# Side chains at a minibinder interface with a SnoaL-like protein

The starting design was an 83-residue helical minibinder whose first two helices lay across the strands of its target, a SnoaL-like domain-containing protein from Pelagibacterium.

Target: MKTKITLSGECGNSPKNAFAEKVAVAVLTSDAEMLTQTLTGDCVVAFPDGREARGVEAALAAIAELGAAPEALTITHAITHGRVGAVNGTLVRAGKSVGFAFFLDFKNAKADSIAAIRLYRD

Starting binder: SSEAAIRSRVRALRALIEFLRTPGLSEKDLSALVAIMLSVIRLKGMSPVKGYPEVKELRELMKAQGMSPEDIEEIMRAIRESS

Structure prediction before any mutation:
């Protein structure tokens, strides 16, 4: 039942890029424990249909509603610049391969907590 | 609704603008950003907002970061053509 995860391999010496990558994985696999430790109390998560979930409890519920963890998840790129991050890749769910992208707003330059996530997916 | 879909597109453009607003993206990160931009543009279908001021701003910021004319035109074409 474990998602087969293939990371970008390009986060190098950038803890912020690696963190952005880990957040994307946590969202797409519904890792509620990691997300609870990472999302700010007033976070906003925006979904492909334009819906927004505000606050950790609502965000976790909406992320869980995205569906079961995918069979496979590949992160292609994970980059950060200033207080923003972006991640893209593909996932396989029910035998279908789809693309995704995330934008992340960090609470501050330390990149230890996420104030906003904006998801784009087929 | 189509208003929500338009807002979602504009938010995606603004997120890209924010990435490009701060100078100093490395050549490697800029290449990755081009790939991410194409992914977002194709996932959202940006042609409905191709005439928006955010698209013009995005073009100017790509130039300011030193993105190649070839990559800039690829992004702009993807915006015009994506549904």
């Amino acid at each position: 039942m474990k998602t087969k995860i293939t990371l970008s391999g390009e986060c190098g010496n950038s803890p912020k890029n690696a963190f952005a990558e880990k957040v994307a994985v946590a969202v797409l696999t519904s890792d509620a424990e990691m997300l609870t430790q990472t999302l700010t109390g007033d976070c906003v998560v925006a979904f492909p249909d334009g819906r927004e979930a505000r606050g950790v409890e609502a965000a976790l519920a909406a992320i869980a509603e995205l569906g079961a963890a995918p069979e496979a998840l590949t992160i292609t790129h994970a980059i950060t610049h200033g207080r923003v991050g972006a991640v893209n890749g593909t996932l396989v769910r029910a035998g279908k391969s789809v693309g995704f992208a995330f934008f992340l707003d960090f609470k501050n330059a330390k990149a230890d907590s996420i104030a906003a996530i904006r998801l784009y997916r087929d | 609704s189509s208003e929500a879909a338009i807002r979602s597109r504009v938010r995606a453009l603004r997120a890209l603008i924010e990435f490009l607003r701060t100078p100093g993206l490395s050549e490697k990160d800029l290449s990755a950003l081009v790939a991410i931009m194409l992914s977002v543009i194709r996932l959202k279908g940006m042609s409905p907002v191709k005439g928006y001021p955010e698209v013009k701003e995005l073009r100017e910021l790509m130039k300011a970061q030193g993105m190649s004319p070839e990559d800039i035109e690829e992004i702009m074409r993807a915006i015009r053509e994506s549904s």

On helix 1, Phe19 covered target residues 79–81, 84–86 and Phe103, while Arg11 formed a salt bridge with target Glu52. On helix 2, Ile36 lay against the target's His77, Ile79, Ala86 and Asn88, and Leu43 and Lys44 met its Tyr120.

All structures and binding effects described here were computed, not measured. Each variant carried substitutions in the binder and was compared with the baseline, the best design up to that point.

## 1. Positions 32 and 36

With leucine in place of Ala32 and proline in place of Ile36, predicted affinity fell sharply. No reliable pose emerged. Proline probably disturbed helix 2 while removing isoleucine's packing around target Ile79.

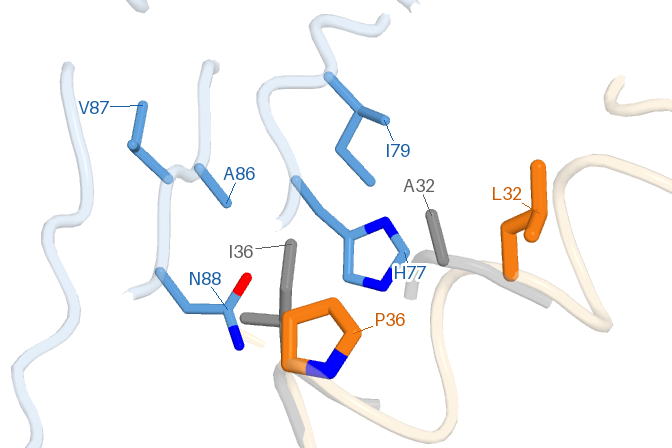
Pro36 and Leu32 overlaid on the earlier pose near target His77, Ile79 and Asn88, with old side chains gray, new ones orange and target residues blue. The close-ups each come from a single predicted structure, whose polar contacts are dashed; the text follows the consensus of the predictions, so the two can differ.

## 2. Positions 32 and 44

Aspartate in place of Ala32 and tyrosine in place of Lys44 were computed to be unfavorable. Asp32 hydrogen-bonded to target His77, but Tyr44 lost lysine's hydrogen bond to the target's Pro48 backbone. Aspartate may also have been repelled by nearby target Glu10.

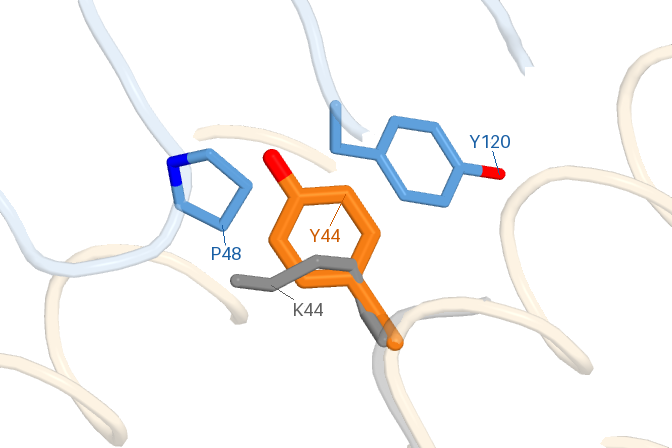
Tyrosine in place of Lys44, with target Pro48 and Tyr120.

## 3. Positions 8, 19, 32 and 39

This variant had glutamine in place of Ser8, asparagine in place of both Phe19 and Ser39, and methionine in place of Ala32. It was predicted to bind far worse, and its placement was uncertain. Losing the broadly packed Phe19 ring was a plausible cause, though not isolated.

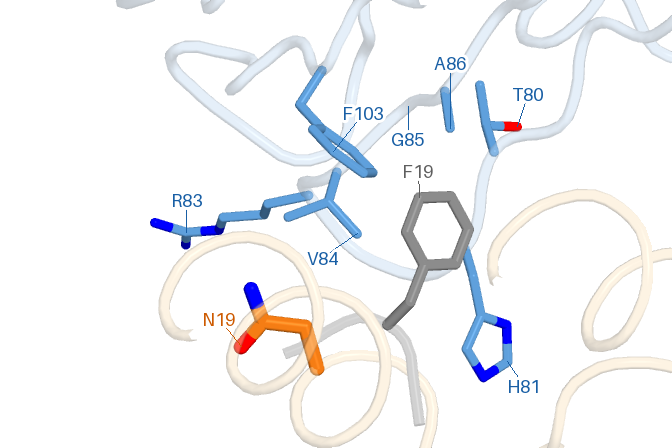
Asn19 overlaid on the earlier pose near target His81, Val84 and Phe103.

## 4. Positions 19, 28, 32 and 39

Glutamate in place of Phe19, tyrosine in place of Lys28, tryptophan in place of Ala32 and asparagine in place of Ser39 lowered predicted affinity greatly. The model found no dependable pose. Burying a charge on phenylalanine's largely nonpolar patch would probably be costly.

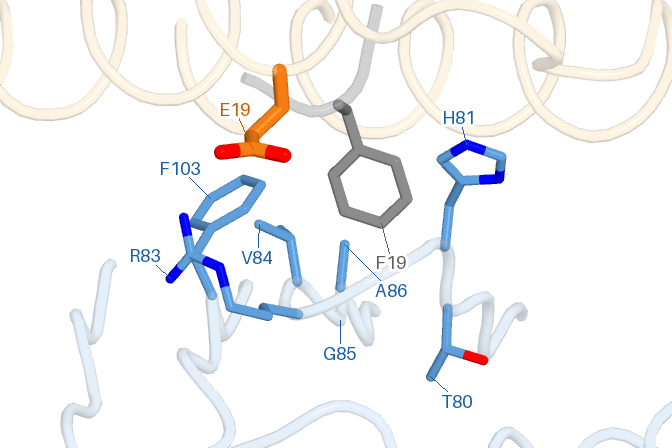
Glutamate in place of Phe19, with target His81, Val84 and Phe103.

## 5. Positions 23 and 32

Asparagine in place of Pro23 and phenylalanine in place of Ala32 were computed to be highly unfavorable. The binder could not be placed with confidence. Proline may have shaped the loop whose backbone bonded to target His81, or the rigid ring may have fitted poorly where alanine had touched target His77.

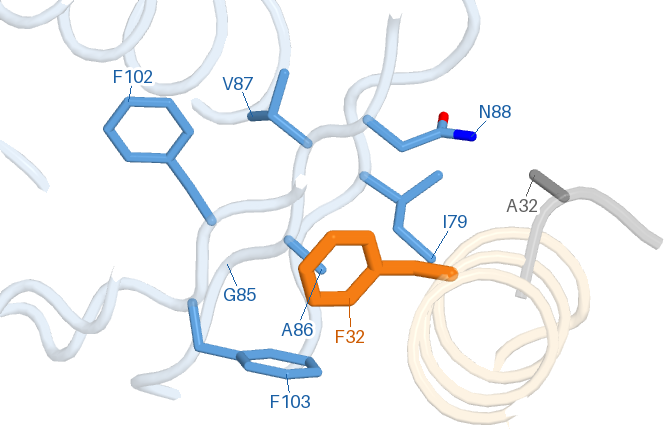
Phe32 overlaid on the earlier pose, with target Ile79, Ala86 and Asn88.

## 6. Positions 5 and 11

With glutamate in place of Ala5 and glutamine in place of Arg11, predicted affinity rose. The salt bridge to target Glu52 disappeared, leaving Gln11 grazing that residue, Arg118 and Tyr120, while Glu5 just reached target Asp49. These faint contacts did not explain the gain. This variant became the baseline.

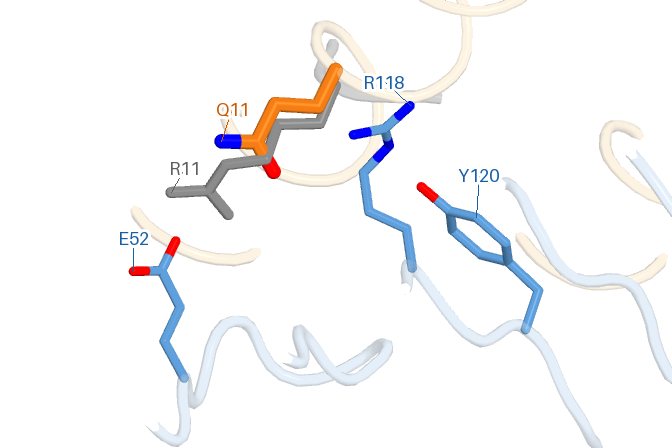
Glutamine in place of Arg11, with target Glu52, Arg118 and Tyr120.

## 7. Positions 35 and 39

Proline in place of Ala35 and lysine in place of Ser39 gave a variant predicted to bind much worse. Both positions had lightly touched target Asn88, but now met target His81 in a different pose, with Lys39 bonding to the target's Thr80 backbone. A proline within helix 2 may have upset the original fit.

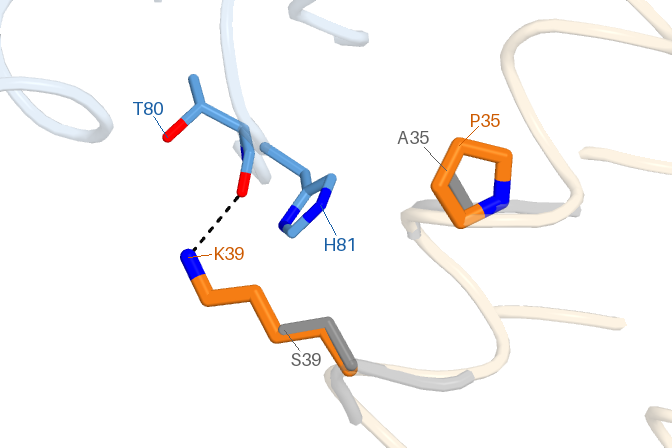
Lys39 and Pro35 near target Thr80 and His81, with the old binder overlaid on the new pose.

## 8. Positions 14, 41, 43 and 44

Glutamate in place of Arg14, valine in place of both Ile41 and Leu43, and glutamine in place of Lys44 were computed to be favorable. Positions 14 and 41 stayed off the interface. Val43 exchanged target Phe100 for Arg121, and Gln44 lay against target Pro48 and Tyr120 without lysine's backbone bond.

Elsewhere, binder Asp29 and Ser39 gained hydrogen bonds to target His81 and Asn88, respectively, suggesting that helix 2 had settled differently. No single substitution could be credited, and all were carried into the new baseline.

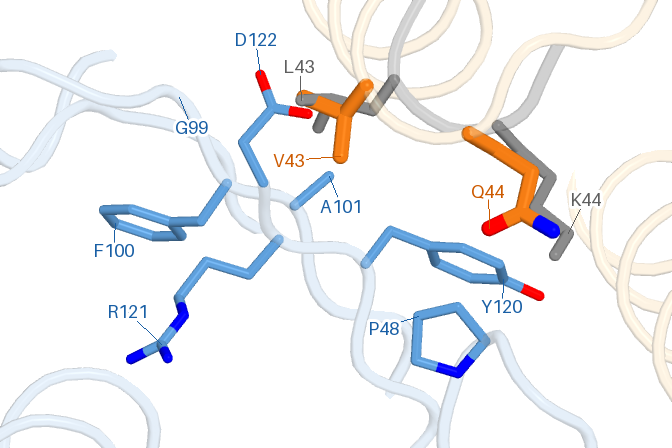
Val43 and Gln44, with target Pro48, Gly99, Tyr120 and Arg121.

## 9. Positions 5 and 29

Isoleucine in place of Glu5 and phenylalanine in place of Asp29 left predicted affinity essentially unchanged. Ile5 still touched target Asp49, while position 29 traded its hydrogen bond to target His81 for packing against Ile79, perhaps an even exchange. The baseline stood.

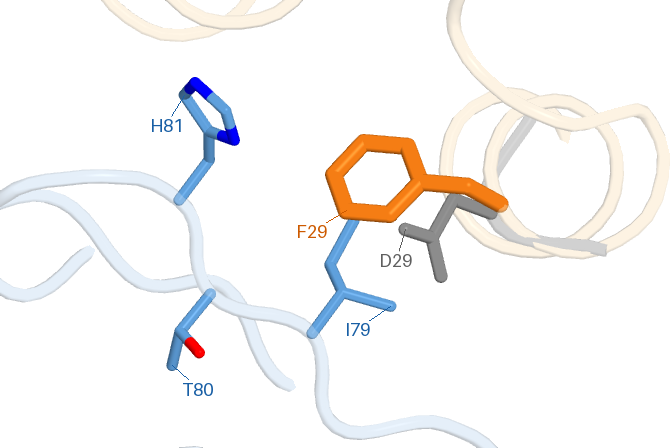
Phenylalanine in place of Asp29, with target Ile79, Thr80 and His81.

## 10. Positions 5 and 44

With alanine in place of Glu5 and lysine in place of Gln44, both starting residues, predicted affinity fell steeply. Ala5 only brushed target Asp49, Lys44 made no steady contact, and binder Gln11 lost target Arg118. Lysine had engaged the target earlier, so its fit apparently depended on its neighbors.

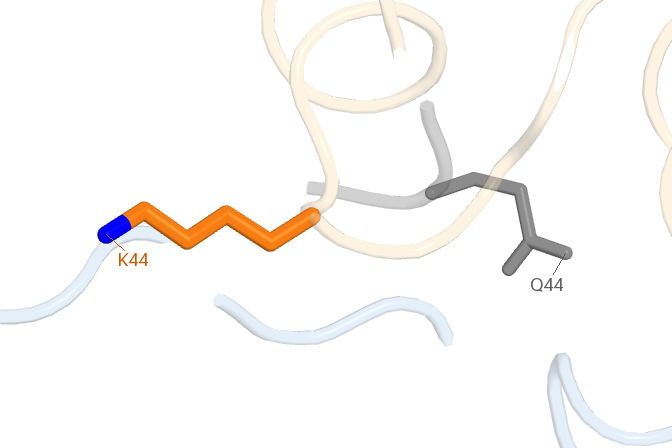
Lysine in place of Gln44, with the old binder overlaid on the new pose and no target residue close enough to draw.

## 11. Positions 11 and 44

Arginine in place of Gln11 and phenylalanine in place of Gln44 were computed to be strongly unfavorable. Arg11 regained the salt bridge with target Glu52 but gave up glutamine's hydrogen bond to target Arg118. Phe44 kept glutamine's packing partners. A salt bridge was thus no guarantee of a better prediction.

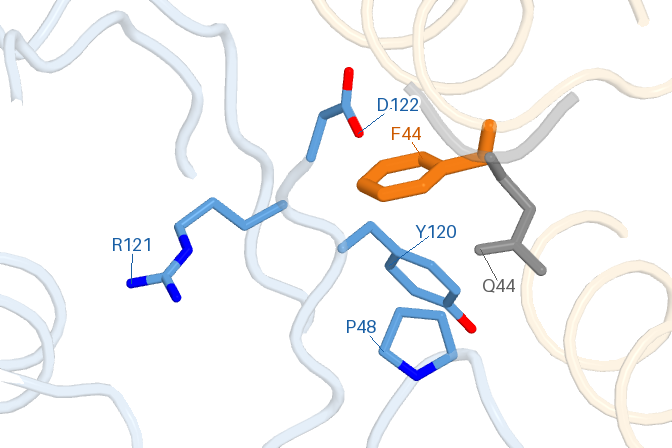
Phenylalanine in place of Gln44, with target Pro48 and Tyr120.

## 12. Positions 28 and 32

The variant with histidine in place of Lys28 and leucine in place of Ala32 was predicted to bind worse. His28 lost contact with target Glu10, and Leu32, like alanine, reached only target His77. Removing a positive charge near Glu10 may have hurt, though binder Gln11 also lost target Arg118.

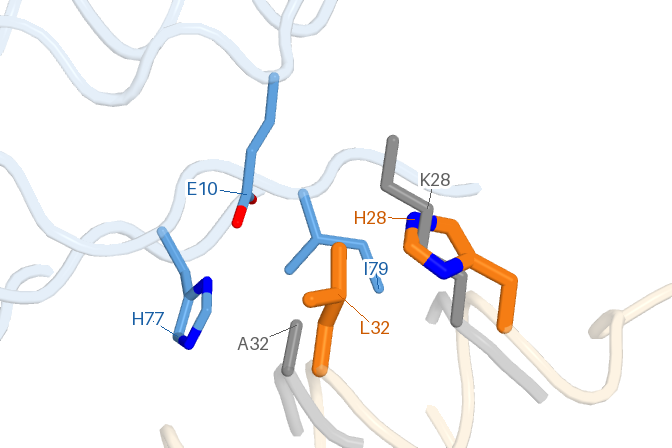
Leu32 and His28, with target Glu10, His77 and Ile79.

## 13. Positions 8 and 16

Threonine in place of Ser8 and phenylalanine in place of Leu16 made little difference to predicted affinity. Thr8 lost serine's hydrogen bond to the target's Pro48 backbone but packed against its Tyr120. Phe16 met target Phe103 as leucine had, suggesting room for either hydrophobic residue. Neither substitution was kept.

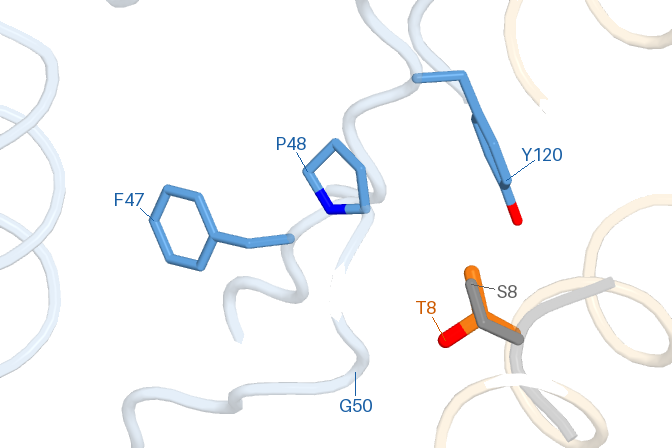
Threonine in place of Ser8, with target Pro48, Gly50 and Tyr120.

## 14. Positions 5 and 19

Predicted affinity fell with threonine in place of Glu5 and tyrosine in place of Phe19. Tyr19 added hydrogen bonds to the backbone of target Ile79 and Thr80, but Thr5 scarcely reached target Asp49, and binder Ser8 and Gln11 lost contacts. Accommodating the hydroxyl may have shifted helix 1.

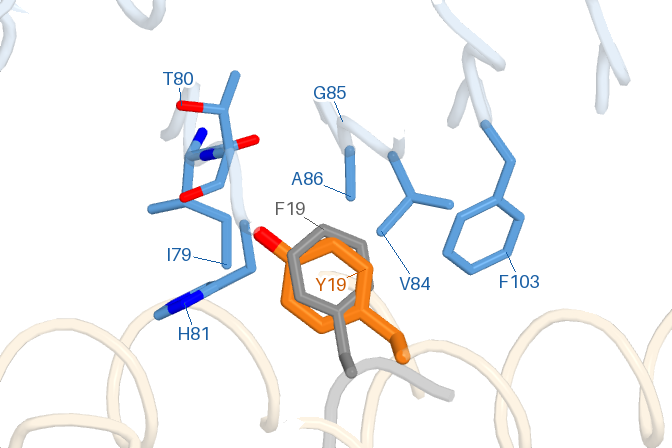
Tyrosine in place of Phe19, with target Ile79, Thr80 and Phe103.

## 15. Positions 28 and 36

Asparagine in place of both Lys28 and Ile36 was computed to be very unfavorable. No credible pose remained. A short polar side chain probably could not reproduce isoleucine's packing against target Ile79 and Ala86, and the positive charge near target Glu10 was also gone.

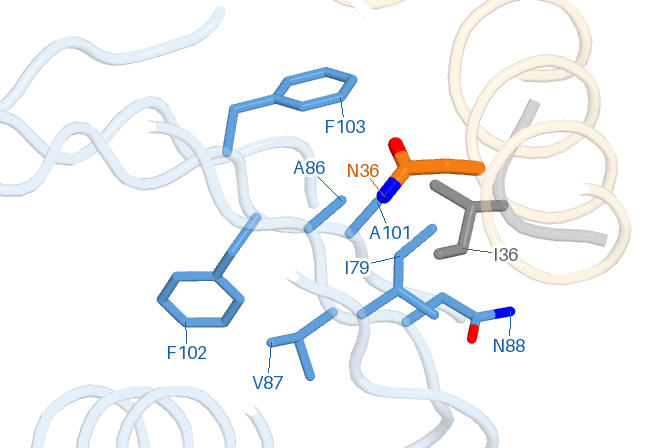
Asn36 overlaid on the earlier pose near target Ile79, Ala86 and Asn88.

## 16. Positions 25 and 29

Methionine in place of Leu25 and phenylalanine in place of Asp29 lowered predicted affinity. Phe29 again packed against target Ile79, but both positions lost target His81. Since Phe29 had been tolerated in variant 9, suspicion fell on methionine, although the accompanying substitutions differed.

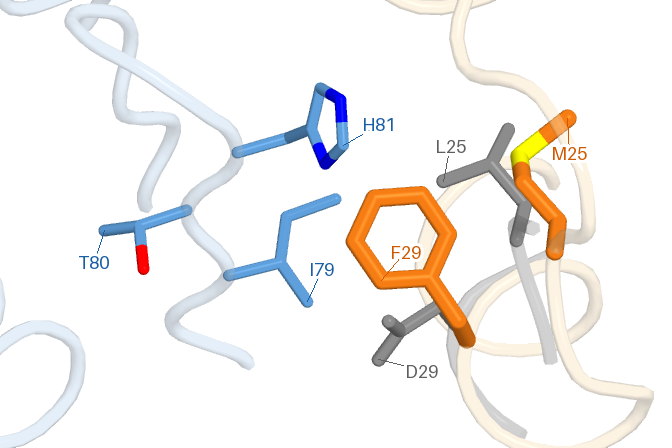
Phe29 and Met25, with target Ile79, Thr80 and His81.

## 17. Positions 4 and 19

With arginine in place of Ala4 and tyrosine in place of Phe19, the binder was predicted to bind far worse. Arg4 gained a hydrogen bond to the target's Asp49 backbone, but Tyr19 lacked phenylalanine's contacts with target Thr80 and Gly85. Binder Ser8 lost contacts with target Pro48 and Tyr120, again suggesting a displaced helix 1.

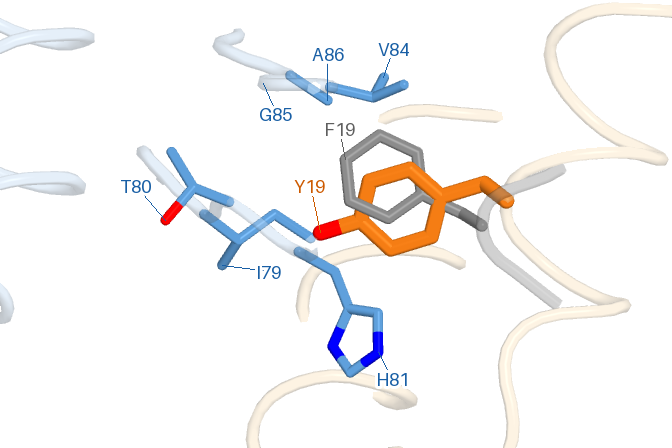
Tyrosine in place of Phe19, with target Ile79, His81, Val84 and Ala86.

## 18. Positions 32 and 59

Predicted affinity rose with lysine in place of Ala32 and alanine in place of Arg59. Lys32 kept contact with target His77, added Ile79 and formed a salt bridge with Glu10, which binder Lys28 released. Position 59, on helix 3, stayed off the interface. Lysine's flexible stem and charged tip probably supplied the gain, although it was not tested alone. Both substitutions were kept.

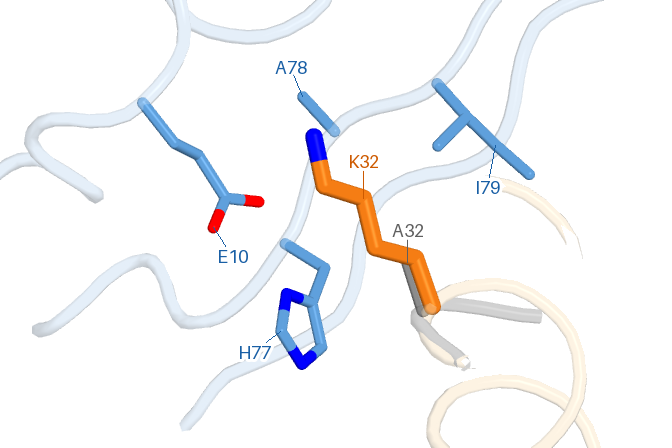
Lysine in place of Ala32, with target Glu10, His77 and Ile79.

## What the predictions favored

Variant 18 was the best design overall, combining the substitutions of variants 6, 8 and 18. It had a confidently modelled interface and was predicted to bind far better than the start.

Final binder: SSEAEIRSRVQALEALIEFLRTPGLSEKDLSKLVAIMLSVVRVQGMSPVKGYPEVKELAELMKAQGMSPEDIEEIMRAIRESS

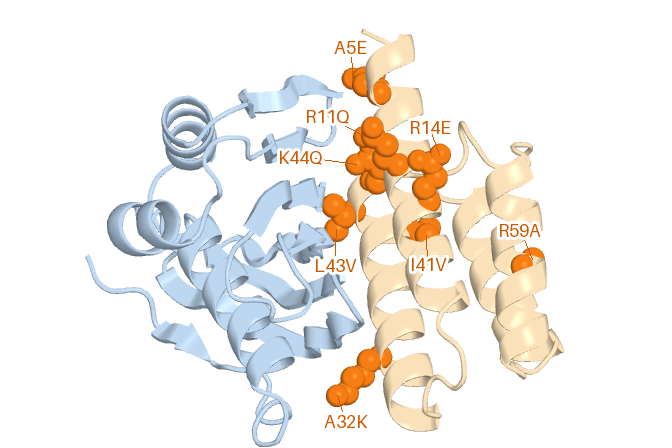
The final complex, with the target pale blue, the binder pale orange and side chains that differ from the start as orange spheres.

The predictions favored a hydrophobic center: binder Phe19 over target residues 79–81 and 84–86, Leu33 and Ile36 against target Ile79, and Ala15, Leu16 and Val40 against target Phe103. Near target Tyr120, they favored small residues at binder positions 8 and 12, together with Val43 and Gln44.

Around this center, the preferred side chains were polar: Lys32 for target Glu10, Ser39 for target Asn88, and neutral Gln11 beside target Arg118. Binder Arg7 supplied the final salt bridge to target Glu52.

Because substitutions always came in groups, the cautions are inferences. The predictions argued against proline within helix 2, polar replacements for Ile36 or Phe19 (even tyrosine), and acidic or large hydrophobic residues at position 32. They also discouraged adding a hydrogen bond or salt bridge at the expense of existing packing.